The binder covers a mostly helical face of SarR, a bacterial helix-turn-helix transcriptional regulator, where exposed tyrosines lie among charged side chains. Nothing here is tested at the bench: structures and binding effects all come from a model.

Target sequence: MSKINDINDLVNATFQVKKFFRDTKKKFNLNYEEIYILNHILRSESNEISSKEIAKCSEFKPYYLTKALQKLKDLKLLSKKRSLQDERTVIVYVTDTQKANIQKLISELEEYIKN

Starting binder: GEIRERLERLAREAIERVGREMGLEEQFAAAKEELVEELAELFSMEDGDEEEKDEILERLEQILRENGIDNVDEALDRLFQELFDLISEAANQ

The predicted pose of the binder on its target:
Amino acid sequence: MSKINDINDLVNATFQVKKFFRDTKKKFNLNYEEIYILNHILRSESNEISSKEIAKCSEFKPYYLTKALQKLKDLKLLSKKRSLQDERTVIVYVTDTQKANIQKLISELEEYIKN
Amino acid sequence: GEIRERLERLAREAIERVGREMGLEEQFAAAKEELVEELAELFSMEDGDEEEKDEILERLEQILRENGIDNVDEALDRLFQELFDLISEAANQ
């Protein structure tokens, strides 16, 4: 993994990041928040994750988090339910099939890192 | 236009439902038309324009506070969730 040690490294890294999200938005119609959530789900050992945990880790404002979760639900990549303990809290959950679909999608996105 | 009018109708429904759920029906009714305008504007916008969206989000917070809704974060979370649900339901009809 490359380190960013100076301004030149930072600018080049920033350009590659911007190119990645522009290209994957065109190809997959997914934005940063959506890809973040998919990757977070894939890295979790549990098939259930609270939206509160996602918000804390990502620091997404509520509007952007809710919008991203709804789009991913509409795409059938995850499901939502309300917490039994706290009705305000949304629980994101995935079946084994959905998690496999997320893994496949993340693998396709990673090809755009390699160029 | 027709899309904007649909968003306004769904926003009115979301506001009424959330007001009932939170036990703040009078406060949400008082805020309703201002909330409808800002929510319809926000939900009609495409990806991007985050600076403009953040300004709308700040206005939504102010509208809620000015109308006596103290738990602004909970109110907005419920409004966004309800409105996205209603939009998703309408698209599948």

All mutations are in the binder, a 93-residue helical miniprotein. Each round is compared with the baseline, the best design so far, which changes only when a variant beats it.

## Round 1: Along helix 4

Q: What does Gln81Glu + Phe84Trp + Asp85Glu do?

A: Computed binding goes down. Glu81 trades packing on the target's Thr66 for contact with its Val90 and a salt bridge to its Lys80. Trp84 keeps the target's Thr66, Lys67 and Gln70 but loses Tyr63, and Glu85 finds no lasting partner. The new bridge apparently cannot offset the other changes.

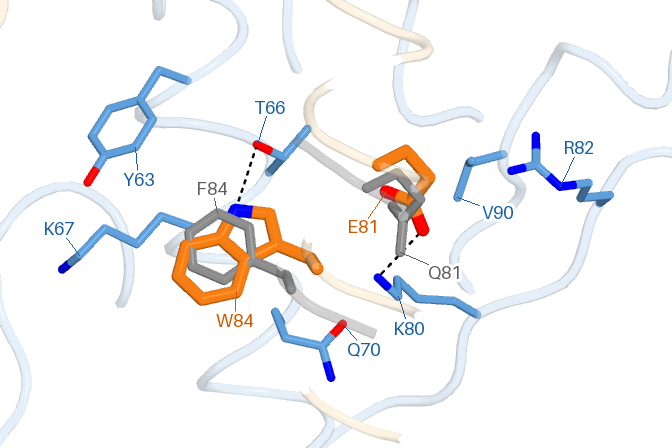
Phe84Trp and Gln81Glu by the target's Thr66, Lys67 and Lys80, with old side chains gray, new ones orange and target residues blue. Here and below, any dashes link polar atoms that lie close in one sampled model; the text follows the consensus of the predictions, so the two can differ.

## Round 2: Helix 2 and its loop

Q: How does Phe43His + Asp47Asn fare?

A: It is a far poorer predicted binder, and the model cannot place it reliably. In the baseline, Phe43 rests on the target's Tyr63, while Asp47 pairs with the target's Lys25 and Lys67. Neutral asparagine cannot form those salt bridges, a plausible cost.

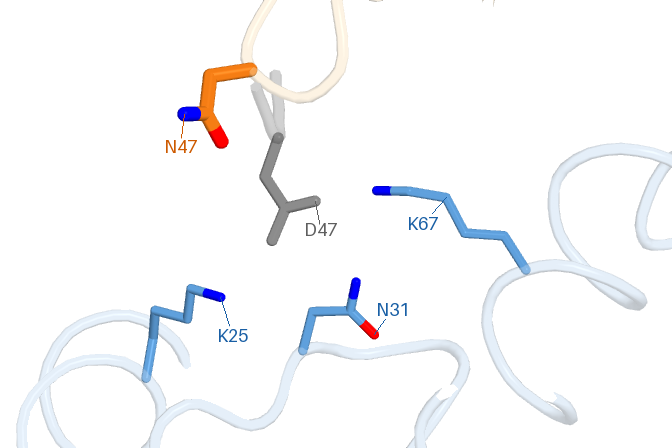
Asp47Asn near the target's Lys25, Asn31 and Lys67.

## Round 3: Aromatic rings

Q: What about Leu42Phe + Phe84Tyr?

A: The pair is predicted to weaken binding sharply, leaving the pose uncertain. Both original side chains touch the target's Tyr63, so extra bulk may crowd it.

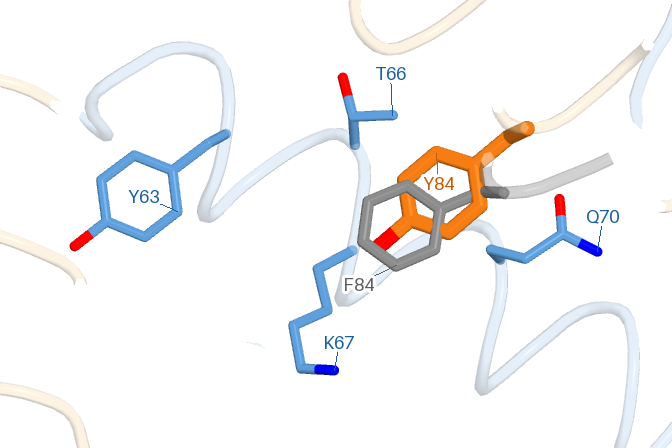
Phe84Tyr with the target's Tyr63, Thr66, Lys67 and Gln70.

## Round 4: Positions 77, 84 and 88

Q: Where does Asp77Met + Phe84Asn + Ser88Tyr lead?

A: The design is less likely to bind, by the model, and has no dependable pose. Asp77 only grazes the target's Pro62, but the other mutations remove Phe84's broad packing surface and the serine that hydrogen-bonds to the target's Asp74. Either could matter.

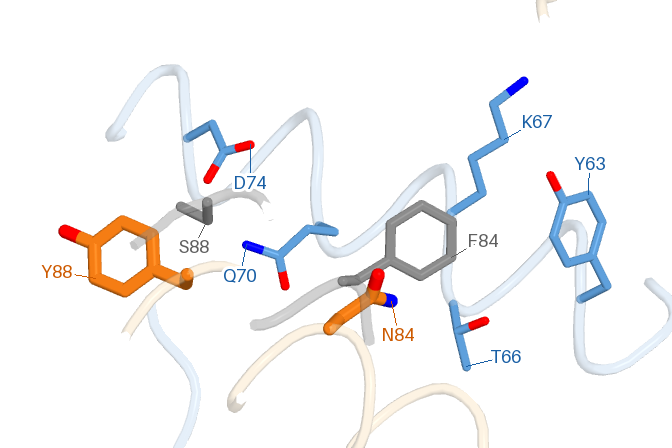
Phe84Asn and Ser88Tyr near the target's Thr66, Gln70 and Asp74.

## Round 5: A charge and a ring

Q: What follows from Glu74Arg + Phe84Met?

A: Computed binding falls, with the placement unresolved. The binder's Glu74 forms a salt bridge with the target's Arg88, which arginine would probably repel. Flexible methionine may also pack less well than a flat ring.

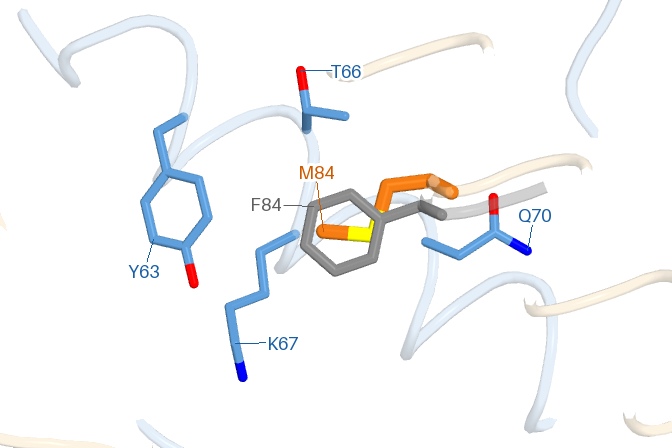
Phe84Met beside the target's Tyr63, Thr66, Lys67 and Gln70.

## Round 6: Position 73

Q: Does Asp73Tyr change anything?

A: Predicted binding is essentially level, so the baseline stands. Neither side chain holds a steady contact from this helix 4 position. Elsewhere, Ser88 loses its hydrogen bond to the target's Asp74, at little apparent cost.

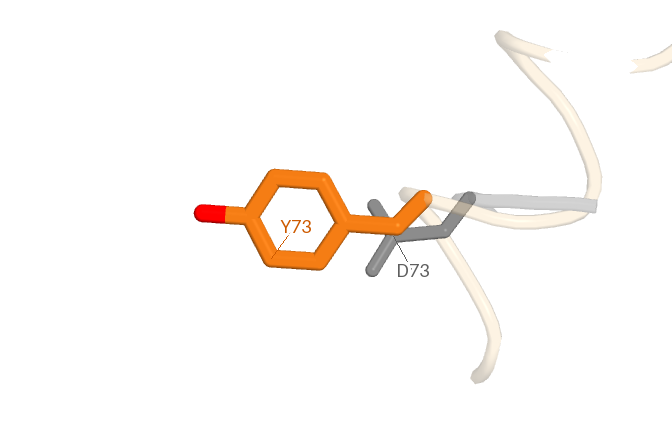
Asp73Tyr, with no target residue near enough to draw.

## Round 7: Two leucines

Q: How does Leu42Ala + Leu57Phe compare?

A: It is much less likely to bind, by the model, which finds no convincing arrangement. These leucines meet the target's Tyr63 from helices 2 and 3. Shrinking one and enlarging the other may spoil that fit or the binder's own packing.

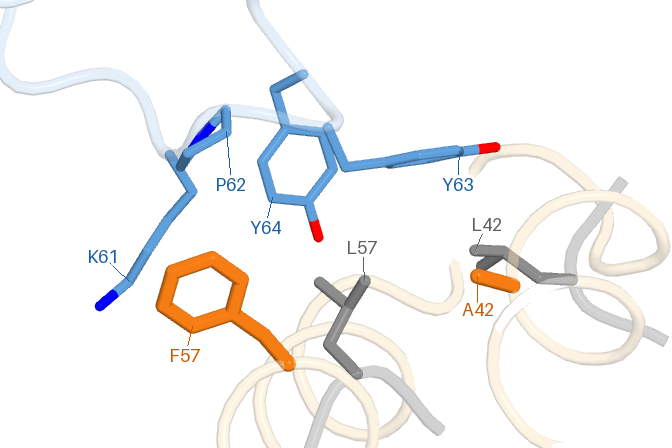
Leu42Ala and Leu57Phe near the target's Tyr63 and Tyr64.

## Round 8: Position 43

Q: What happens with Phe43Leu?

A: Computed binding hardly moves, and Phe43 stays. Leucine loses the contact with the target's Tyr63, so that contact seems dispensable. This points toward Asp47Asn in round 2, although polar histidine might also be tolerated less well than leucine.

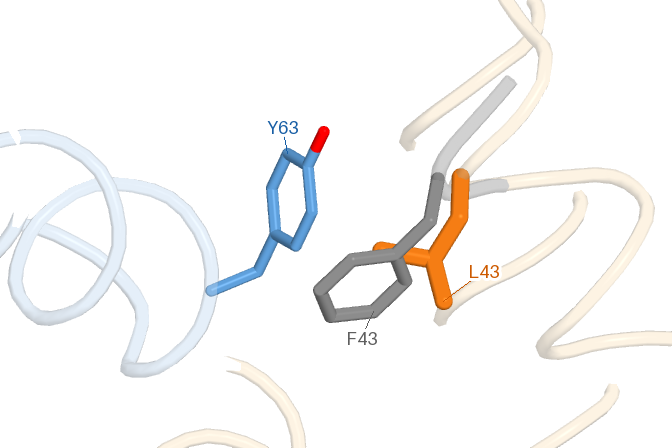
Phe43Leu beside the target's Tyr63.

## Round 9: Two lysines

Q: What is the effect of Leu42Lys + Leu57Lys?

A: Computed binding goes down steeply, and no trustworthy pose emerges. Charges replace the greasy side chains against the target's Tyr63. Burying them is likely costly, especially near the target's own Lys61 and Lys67.

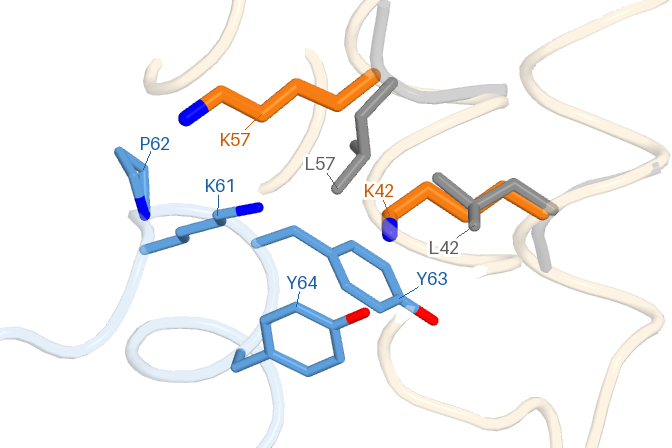
Leu42Lys and Leu57Lys, laid onto the earlier design's pose, near the target's Lys61 and Tyr63.

## Round 10: Positions 50 and 88

Q: What does Glu50Arg + Ser88Asp bring?

A: It is predicted to strengthen binding and becomes the baseline. On helix 3, Glu50 faced a like charge in the target's Glu33; Arg50 forms a salt bridge there and still packs on the target's Tyr64. Asp88 pairs with the target's Lys73, despite lying near its Asp74. Better charge matching probably helps, though neither mutation is isolated.

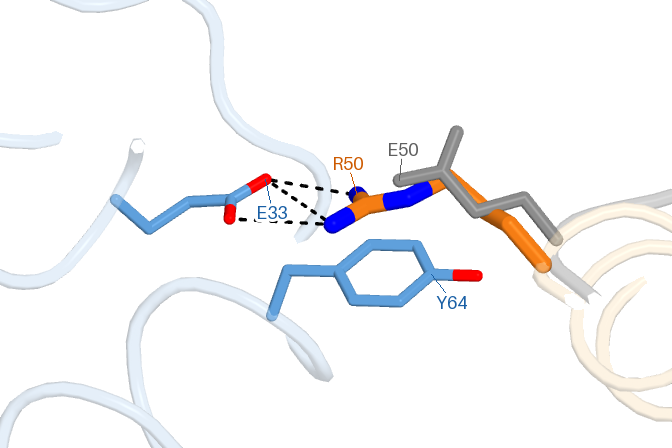
Glu50Arg with the target's Glu33 and Tyr64.

## Round 11: Hydrophobic swaps

Q: How does Leu42Met + Phe80Leu + Phe84Trp fare?

A: This is a much poorer predicted binder, with an uncertain position on the target. All three original residues touch the target's Tyr63, and Phe80 also covers its Pro62 and Thr66. The replacements remain hydrophobic, suggesting that shape matters too.

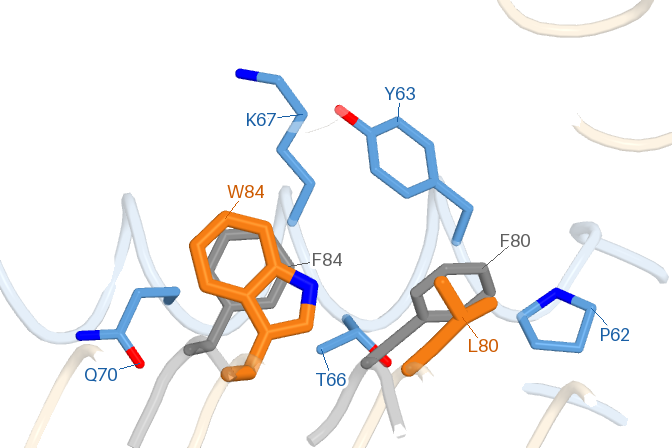
Phe80Leu and Phe84Trp near the target's Pro62, Tyr63 and Thr66.

## Round 12: Helix 3 charges

Q: What about Arg50Leu + Lys53Leu?

A: Computed binding drops heavily, and the pose becomes unreliable. Replacing Lys53 removes a like charge near the target's Lys67, but Leu50 cannot pair with the target's Glu33. That loss may outweigh any relief.

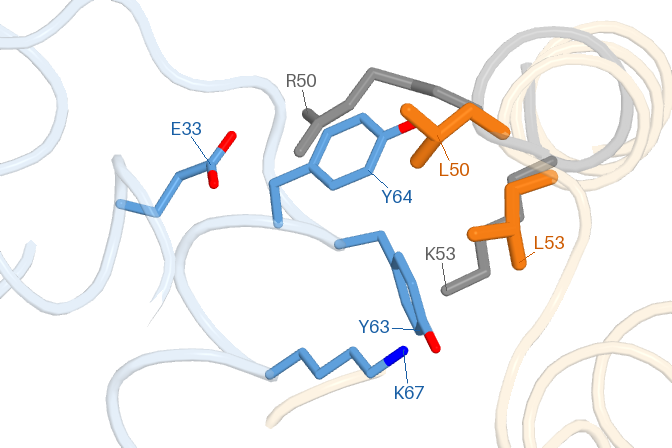
Arg50Leu and Lys53Leu near the target's Glu33, Tyr64 and Lys67.

## Round 13: Positions 78, 84 and 88

Q: What comes of Arg78Lys + Phe84Leu + Asp88Ala?

A: By the model, it is far less likely to bind and cannot be placed with confidence. Lys78 keeps a positive charge where the baseline meets the target's Arg88. Losing the ring at 84 and the bridge to the target's Lys73 could both contribute.

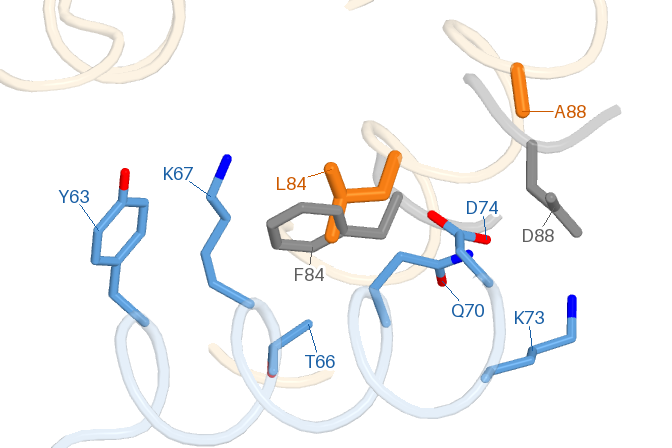
Phe84Leu and Asp88Ala near the target's Lys67, Gln70 and Lys73.

## Round 14: Position 50

Q: What does Arg50Trp do alone?

A: It is predicted to weaken binding greatly, with no settled pose. Tryptophan cannot form the salt bridge to the target's Glu33. Since the starting design holds a pose without that bridge, the ring's bulk may also be a problem.

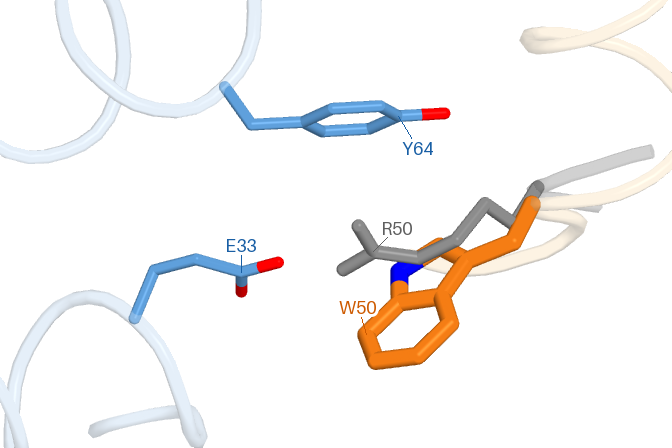
Arg50Trp by the target's Glu33 and Tyr64.

## Round 15: Positions 78, 80 and 85

Q: How does Arg78Leu + Phe80Tyr + Asp85Glu compare?

A: Computed binding goes up, and all three carry forward. Leu78 packs on the target's Arg88 without arginine's like charge, a plausible benefit. Tyr80 preserves contact with the target's Pro62, Tyr63 and Thr66. Glu85 keeps a bridge to the target's Arg82 but drops the one to its Lys80, and Phe84 slips off the target's Tyr63. No single mutation can be credited.

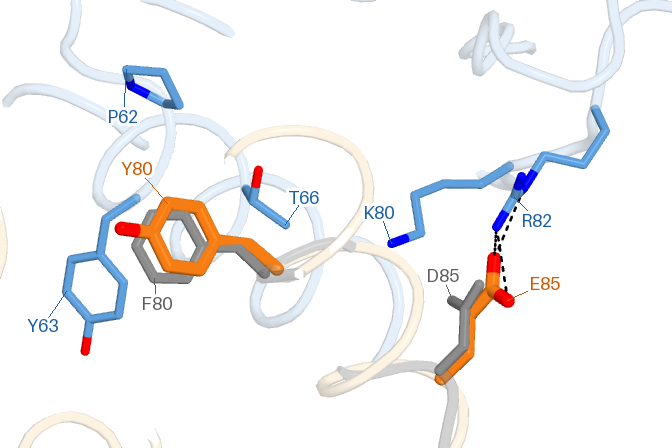
Phe80Tyr and Asp85Glu with the target's Pro62, Tyr63, Lys80 and Arg82.

## Round 16: Position 76

Q: Does Leu76Gln make a difference?

A: It gives a better predicted binder, the new baseline. Leu76 on helix 4 has no lasting target contact, whereas glutamine lies against the target's Pro62. Asp88 also gains a hydrogen bond to the target's Gln70, so a small shift of the helix may contribute.

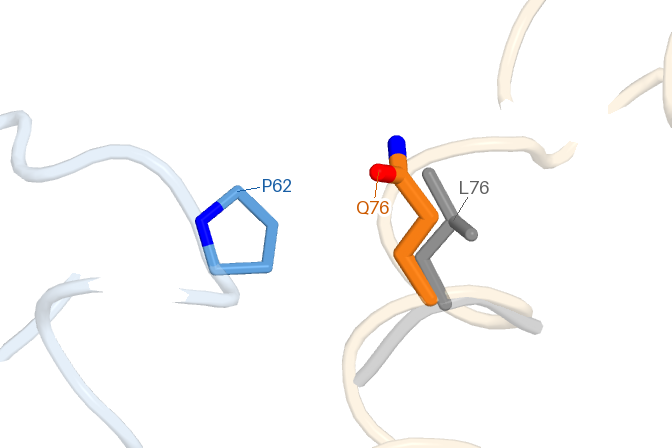
Leu76Gln next to the target's Pro62.

## Round 17: Helices 1 and 3

Q: What follows from Glu21Leu + Lys53Ile?

A: The design is more likely to bind, by the model, and both mutations are kept. Leu21 gives up a bridge to the target's Arg82 and contact with its Arg88, but packs on its Glu87 without a like charge. Ile53 exchanges lysine's repulsion from the target's Lys67 for packing on its Tyr63 and Tyr64. Either change may help; unlike round 12, this variant retains Arg50.

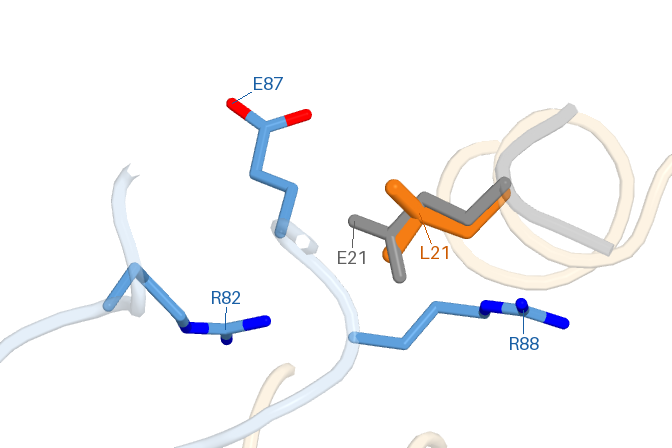
Glu21Leu near the target's Arg82, Glu87 and Arg88.

## What this target wants

The best design combines rounds 10, 15, 16 and 17. It is a far better predicted binder than the start, with a confidently modelled interface.

Final binder: GEIRERLERLAREAIERVGRLMGLEEQFAAAKEELVEELAELFSMEDGDREEIDEILERLEQILRENGIDNVDEAQDLLYQELFELIDEAANQ

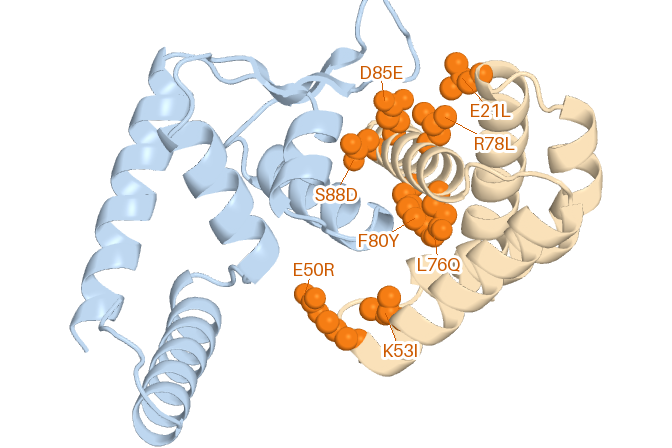
The final complex, with the target pale blue, the binder pale orange and mutated side chains as orange spheres.

The predictions favor close hydrophobic packing around the target's Tyr63 and Tyr64, supplied by the binder's Leu42, Ile53 and Leu57. On helix 4, they favor an aromatic ring at 80, phenylalanine at 84 against the target's Thr66, Lys67 and Gln70, and glutamine at 76 against its Pro62.

Around this patch, they favor matched charges: the binder's Arg50 with the target's Glu33, and acids at binder positions 54, 74, 85 and 88 facing the target's Lys61, Arg88, Arg82 and Lys73, respectively. Uncharged leucines at binder positions 21 and 78 appear to suit contacts where like charges previously met. Binder positions 43 and 73 tolerate leucine and tyrosine, respectively.

The predictions argue against hydrophobic replacements for Arg50 and against resizing or charging Leu42 and Leu57. Every variant replacing Phe84 is also a poorer predicted binder. The evidence at 42, 57 and 84 comes entirely from combined mutations, so each position's own contribution remains uncertain.